Antibody side chains against a DUF4911 protein

The target is a DUF4911 domain-containing protein from Bdellovibrionota, possibly one domain of the full protein. Its site lies mostly on strands, where hydrophobic side chains sit among charged ones.

Target sequence: MSATDYKTQLWHLVLRAPKEESAFIYFQLESNEGLAFYSTLDSSLNAEYRDIELHSPISLKPEVEQFLSYLESKISLERIVDEVIEDTAHIKGHQN

Starting antibody Fv: VH: EVQLQQSGAELVRPGASVKLSCTASGFTITDVTIHWVKQRPEQGLEWIGRINPANGDTRYAPKFQDKATITADTSSNTAYLQLSSLTSEDTAVYYCTRPASRWVTYLAYWGQGTTLTVSS VL: DIQMTQTTSSLSASLGDRVTISCRASQDIERRLNWYQQKPDGTVKLLIYYTTFLRSGVPSRFSGSGSGTDYSLTISNLEQEDIATYFCQQDSGKTSTFGGGTKVEIK

This is the structural model for those sequences.
């Protein structure tokens, strides 16, 4: 088994922002490559807001918190989901 | 482990007041909002309101604004629900509950409930 | 206040059935819809938040869907432990409201 087969915990966030701010959020996420996997939820694509979903390894929580603090200082931002979840793709286990 | 431990059952007379408690363990109540929910016998859940213990801010559903008072004591890590001018309509189970974090509103952790009986 | 309606107050189904519970909001709640399970002993647990996300530890036979004003909870393979009352809840407005609940029984 390789290290990539170990189960990890993910910080699962959904951030809601005005639709005009989504480009700024994406620019900041792109400038901080490796912080999270992210996408805009399809359900918000025709709304006046955008719901941006993030998954980040829990080990990066301090970095993600700093990133969120920065975003919150610049734009109106709401967390509508904030959970620690298990990465079920890695449940298969670990062989030593 | 996150837990909300509620006070024991109460039997009270109409017209009195009662104060129900909800003690947190595994977290500090200033980290989240604390919510109260009512359930009358054989009835559904009703959201009463919530407090942000960090600053004392409260919000109530309209039907409870003149009935309920939510407070918190950060030194004892305890939230309270006070109900005034009790009637038979106040006979219910009362739950305290909290969201997953200070940022969200879905109610992730629930107390065991406190049964209040208002009887002459 | 945003009213939440579960028109079915009670339903009976057999073990293994697919069960769908409906919930309607009086206005668009922007998918801010949560589902709770209350067991007969009074224990309340969060099952699903933000319409579709499954709470950790909740069996995958539970799923949620919907948008706008119309939402549903589906149990794909009803089990004995799923005997409970299910409540939807909106958290989009200034105040939160619950639906009236749907009691699921085994026939």
């Amino acid at each position: 088994m390789s290290a990539t087969d170990y189960k990890t915990q993910l910080w699962h966030l959904v951030l809601r922002a005005p639709k005009e701010e989504s480009a700024f959020i994406y620019f900041q996420l792109e400038s901080n490559e490796g912080l999270a996997f992210y996408s805009t939820l399809d359900s918000s694509l025709n709304a006046e807001y955008r719901d941006i979903e993030l998954h980040s390894p829990i080990s990066l929580k301090p970095e993600v918190e700093q990133f969120l603090s920065y975003l919150e200082s610049k734009i109106s931002l709401e967390r509508i989901v904030d959970e620690v979840i298990e990465d079920t793709a890695h449940i298969k286990g670990h062989q030593n | 482990e996150v837990q909300l431990q509620q006070s024991g059952a109460e039997l009270v007379r109409p017209g009195a007041s009662v104060k129900l408690s909800c003690t947190a363990s595994g977290f500090t109540i200033t980290d989240v909002t604390i919510h109260w929910v009512k359930q009358r016998p054989e009835q559904g859940l009703e959201w009463i309101g919530r407090i942000n213990p960090a600053n004392g801010d409260t919000r109530y559903a309209p039907k409870f604004q003149d009935k309920a008072t939510i407070t918190a004591d950060t030194s004892s890590n305890t939230a309270y629900l006070q109900l005034s001018s009790l009637t038979s309509e106040d006979t219910a189970v009362y739950y305290c509950t909290r969201p997953a974090s200070r940022w969200v509103t879905y109610l992730a952790y629930w107390g065991q409930g406190t049964t209040l009986t208002v009887s002459s | 206040d945003i009213q939440m309606t579960q028109t079915t107050s009670s339903l009976s189904a057999s073990l293994g059935d697919r069960v769908t519970i409906s919930c309607r909001a009086s206005q668009d709640i922007e998918r801010r819809l949560n589902w709770y399970q209350q067991k007969p002993d009074g224990t309340v647990k969060l099952l699903i938040y933000y319409t579709t996300f499954l709470r950790s530890g909740v069996p995958s036979r539970f799923s949620g869907s919907g948008s706008g004003t119309d939402y549903s909870l589906t149990i794909s393979n009803l089990e004995q432990e799923d005997i409970a009352t299910y409540f939807c809840q909106q958290d989009s407005g200034k105040t939160s409201t619950f639906g009236g609940g749907t009691k699921v029984e085994i026939k």

Numbering is sequential along each chain, not by an antibody scheme. The heavy chain's CDR-H3 loop meets target Arg79 through Glu83, while the light chain shares that strand and reaches toward target Arg16 and Ser43. All structures here are predictions, and every outcome is computed from their interfaces rather than measured. Each design makes a swap in the template, the best design so far.

1. What happens with light p.Tyr50Arg, in CDR-L2? The design underperforms badly in silico. The tyrosine rests against target Leu41, Ile80 and Val81 and hydrogen-bonds to Asp51. Arginine yields no reliable pose, perhaps because its long, charged side chain suits those hydrophobic neighbours poorly.

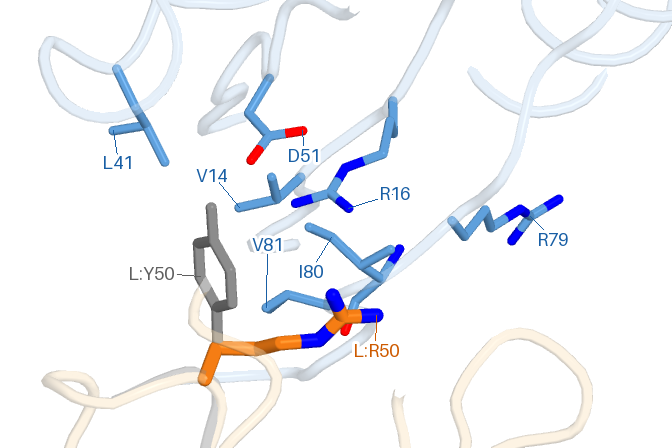
Light p.Tyr50Arg overlaid on the template pose, with the old side chain gray, the new one orange and target residues, including Leu41, Asp51 and Ile80, blue. In every panel, a dashed line is a polar contact in that particular model; a bond that most other predictions lack is treated as absent in the text.

2. How does heavy p.Ser101Lys fare in CDR-H3? It is predicted to be very harmful. Serine touches and hydrogen-bonds to target Asp82. Lysine could in principle pair with that acid, but the complex becomes uncertain, suggesting that a short reach matters more than opposite charge.

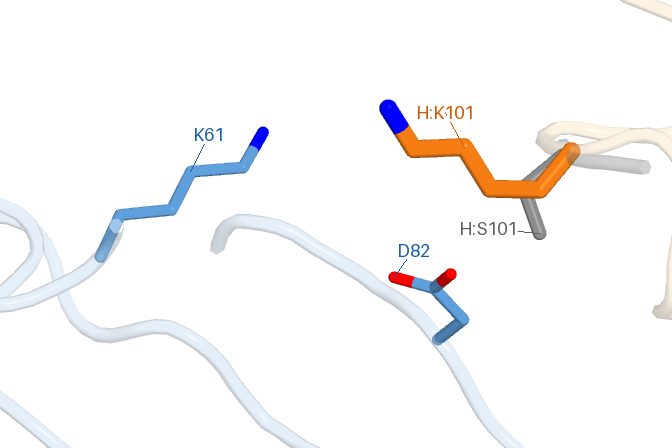
Heavy p.Ser101Lys overlaid near target Lys61 and Asp82.

3. What about light p.Tyr49Lys, in the framework? This design falls far below the template in silico. The ring lies against target Val81 and Glu83, and with lysine no dependable arrangement emerges. A possible attraction to Glu83 apparently cannot make up for the change.

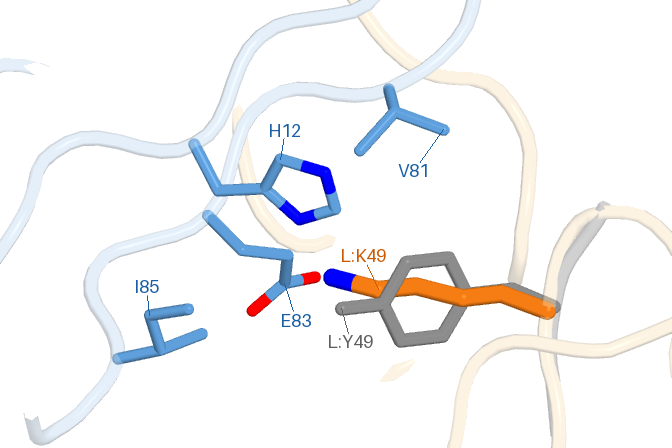
Light p.Tyr49Lys on the template pose, beside target Val81 and Glu83.

4. What does heavy p.Val104Thr do in CDR-H3? The predicted harm is large. Valine nestles against target Ile80, Val81 and Asp82. Threonine has nearly the same shape, yet leaves the antibody's placement unclear. Trading a methyl for a hydroxyl may be costly against this partly hydrophobic stretch.

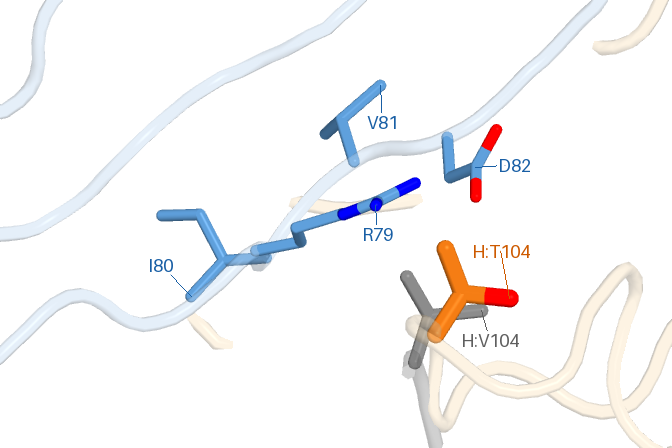
Heavy p.Val104Thr overlaid along target Arg79 through Asp82.

5. Where does light p.Tyr49Gly lead? It underperforms severely in silico. Glycine removes the framework side chain that covers target Val81 and Glu83, and no trustworthy pose remains. Lost contact or a looser backbone could be responsible.

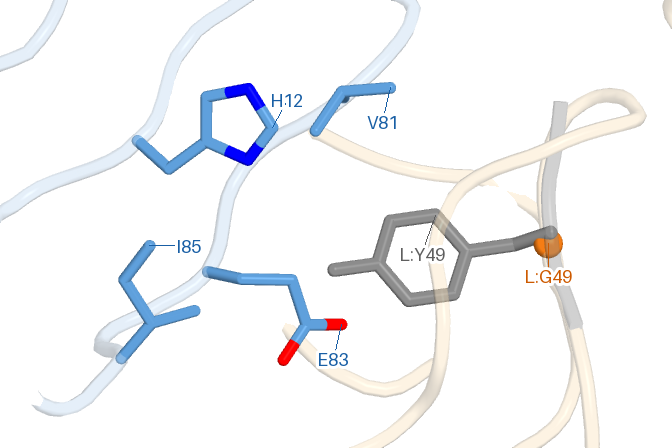
Light p.Tyr49Gly overlaid near target His12, Val81 and Glu83.

6. How does CDR-H3 respond to heavy p.Tyr106Glu? The swap is predicted to be strongly harmful. Tyrosine leans on target Val81 and Glu83, hydrogen-bonding to Glu83 and the Asp82 backbone. Glutamate's contacts cannot be assigned, but it plausibly forfeits that packing while bringing negative charge toward acidic neighbours.

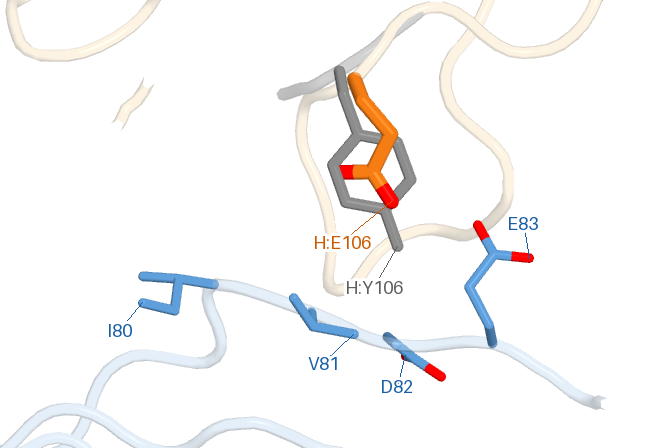
Heavy p.Tyr106Glu on the template pose, along target Ile80 through Glu83.

7. And heavy p.Tyr106Trp, at the same position? It too underperforms greatly in silico, with no settled pose. Tryptophan is aromatic, but bulkier and without a hydroxyl. Tyrosine's particular fit and hydrogen bonding along target Val81 to Glu83 therefore seem important.

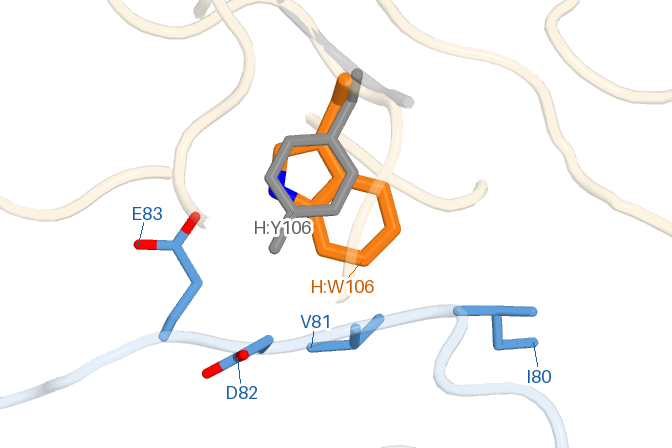
Heavy p.Tyr106Trp overlaid beside target Val81, Asp82 and Glu83.

8. What follows from heavy p.Trp103Phe, also in CDR-H3? The prediction is that it does considerable harm. Tryptophan lies against target Arg79, whereas the phenylalanine design cannot be placed reliably. Either ring can pack against arginine, so that contact does not explain the result.

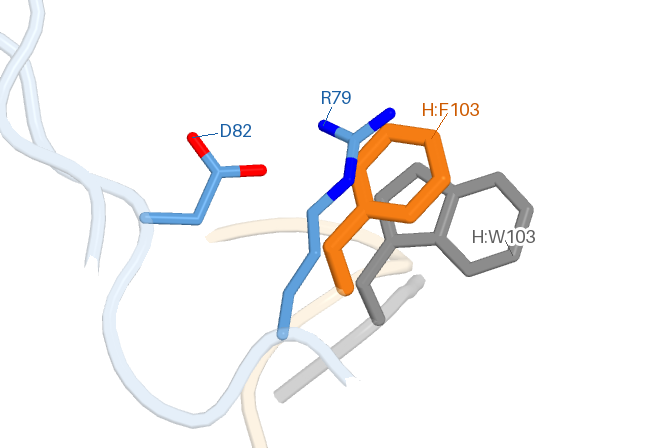
Heavy p.Trp103Phe overlaid near target Arg79 and Asp82.

9. In CDR-L1, what is the effect of light p.Glu30Ser? The design underperforms by a wide margin in silico. Glutamate forms a salt bridge and a backbone hydrogen bond with target Arg16, and touches target Tyr49. Serine leaves the pose in doubt, probably because it lacks the charge and reach for that bridge.

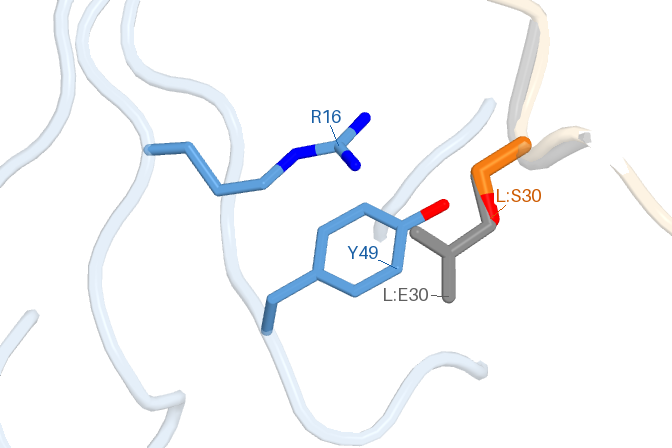
Light p.Glu30Ser on the template pose, with target Arg16 and Tyr49.

10. How does heavy p.Val104Tyr compare with the template? It is predicted to be highly harmful, and no credible complex forms in the model. Where compact valine meets target Ile80, Val81 and Asp82, there may be no room for a ring.

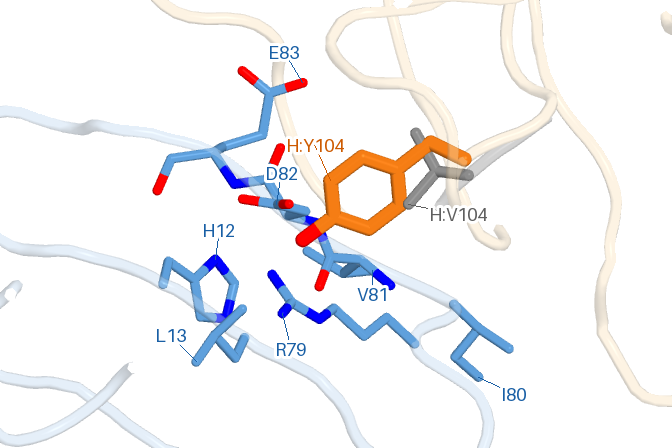
Heavy p.Val104Tyr overlaid among target His12, Leu13 and Arg79 through Glu83.

11. What comes of light p.Arg55Phe, in CDR-L2? It underperforms sharply in silico. Arginine only grazes target Glu83, yet phenylalanine leaves the docking unresolved. So slight a contact hardly explains this, though longer-range attraction to the acid may contribute.

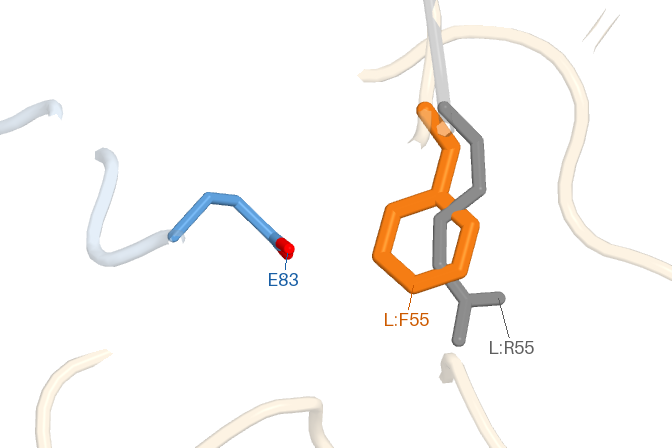
Light p.Arg55Phe overlaid near target Glu83.

12. What of light p.Phe53Gly, in the same loop? This swap is predicted to be very harmful, so the starting design remains the template. Phenylalanine spans target His12, Val14, Glu53 and Val81. Glycine gives no convincing pose, presumably because it has nothing to cover that surface with.

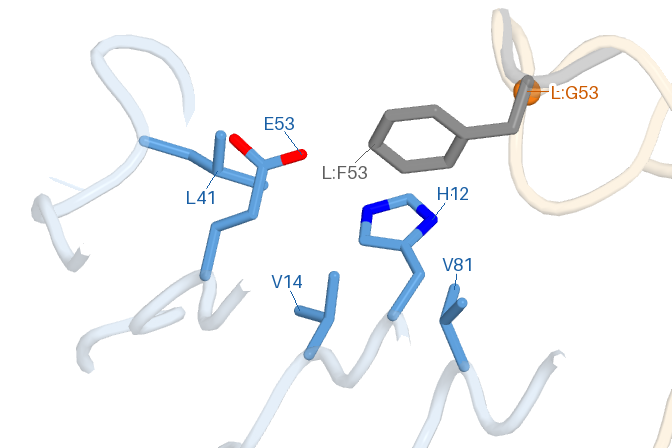
Light p.Phe53Gly on the template pose, facing target His12, Val14, Glu53 and Val81.

13. How does heavy p.Trp103Glu turn out? It outperforms the template in silico and takes its place. Like tryptophan, glutamate rests against target Arg79. Their opposite charges offer a tempting explanation, but the model shows packing without a salt bridge, so the cause stays open.

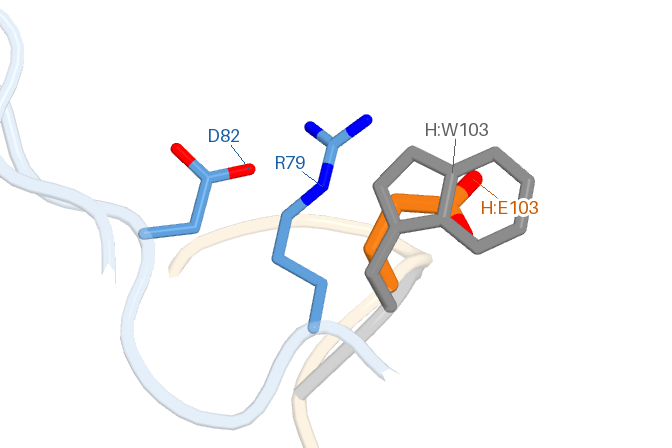
Heavy p.Trp103Glu beside target Arg79 and Asp82.

14. With heavy Glu103 in place, what does light p.Tyr50Ala do? It is predicted to be helpful and is carried forward. Alanine merely brushes target Ile80 and Val81, giving up tyrosine's contact with Leu41 and hydrogen bond to Asp51. Those losses do not explain a gain. Given arginine's result here, a small side chain may let neighbouring residues settle better.

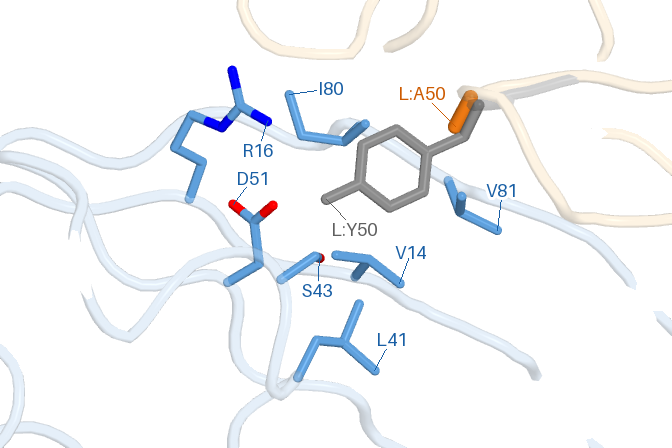
Light p.Tyr50Ala among target Leu41, Asp51, Ile80 and Val81.

15. What happens when this template receives heavy p.Val104Trp? The design underperforms drastically in silico and is dropped. Valine now sits against target Arg79, Val81 and Asp82, while tryptophan has no reliable placement. Together with threonine and tyrosine, this suggests a position suited to something both compact and nonpolar.

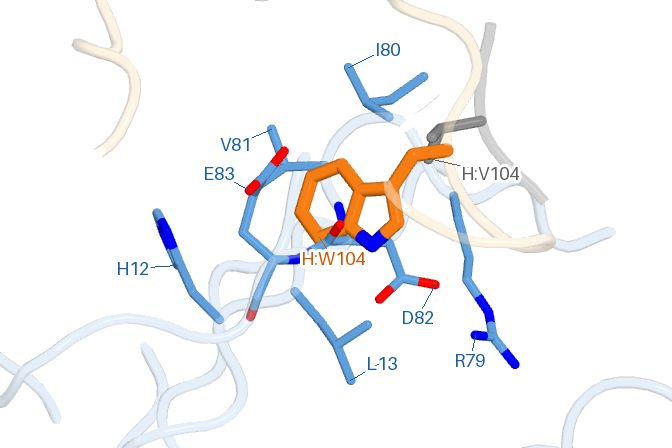
Heavy p.Val104Trp overlaid among target His12, Leu13 and Arg79 through Glu83.

16. What does the charge reversal heavy p.Glu103Lys bring? It outperforms the glutamate design in silico and becomes the template. Lysine keeps the packing against target Arg79, despite bringing like charges close. The contacts do not account for the gain. Since both charges advance the design and phenylalanine does not, a flexible, polar side chain may be what suits this position.

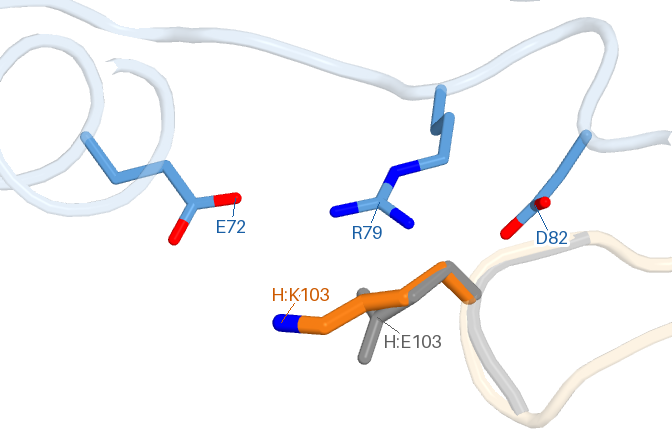
Heavy p.Glu103Lys with target Glu72, Arg79 and Asp82.

17. How does the framework take light p.Tyr49Asn? The swap is predicted to be harmless, finishing about level, and the template keeps tyrosine. Asparagine replaces packing against target Val81 and Glu83 with a hydrogen bond to the Ile80 backbone, while heavy Val104 loses contact with target Val81. The new bond may offset those losses, although the contrast with lysine and glycine could also reflect the changed template.

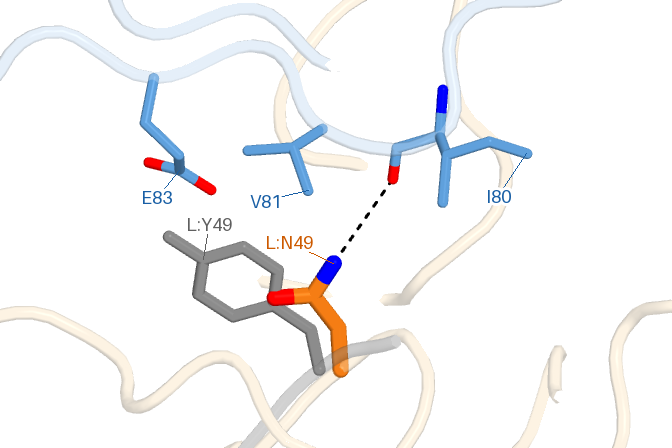
Light p.Tyr49Asn beside target Ile80, Val81 and Glu83.

The best design is heavy p.Trp103Lys + light p.Tyr50Ala, which far outperforms the start in silico and has a confidently predicted interface. In it, light Arg55 forms a salt bridge with target Glu83, and light Phe53 touches target Leu41 instead of Glu53. Neither shift can be assigned to one swap.

Final sequence: VH: EVQLQQSGAELVRPGASVKLSCTASGFTITDVTIHWVKQRPEQGLEWIGRINPANGDTRYAPKFQDKATITADTSSNTAYLQLSSLTSEDTAVYYCTRPASRKVTYLAYWGQGTTLTVSS VL: DIQMTQTTSSLSASLGDRVTISCRASQDIERRLNWYQQKPDGTVKLLIYATTFLRSGVPSRFSGSGSGTDYSLTISNLEQEDIATYFCQQDSGKTSTFGGGTKVEIK

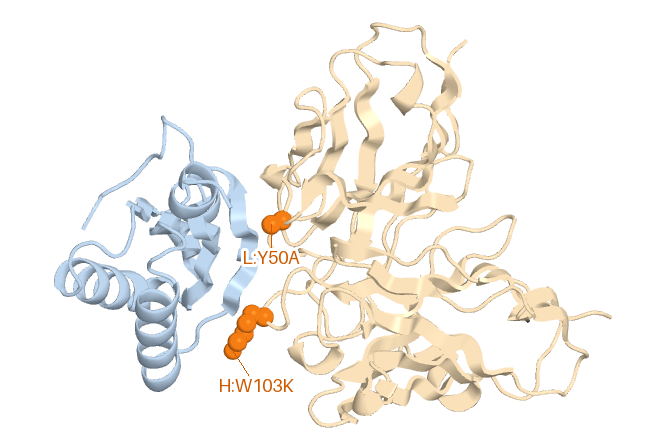
The whole final complex, with the target pale blue, the binder pale orange and side chains that differ from the start as orange spheres.

What, then, does this target want? The predictions favor hydrophobic cover around target Val81, bordered by polar partners. On the heavy chain, that means compact, nonpolar Val104, Tyr106 for packing and hydrogen bonds, and short Ser101 facing target Asp82. On the light chain, they favor aromatic Phe53, acidic Glu30 opposite target Arg16, basic Arg55 opposite target Glu83, and tyrosine at position 49, with asparagine tolerated in the final template. Light Arg31 and Arg32 retain their links to target Ser43 and Glu78, respectively, but are untested.

The predictions also prefer a small residue at light 50 and a flexible, charged one at heavy 103, especially lysine. They argue against rings or a hydroxyl at heavy 104, glutamate or tryptophan at heavy 106, phenylalanine at heavy 103, and glycine at light 49 or 53. Nor do they favor adding positive charge at heavy 101, light 49 or light 50 simply because a target acid lies nearby.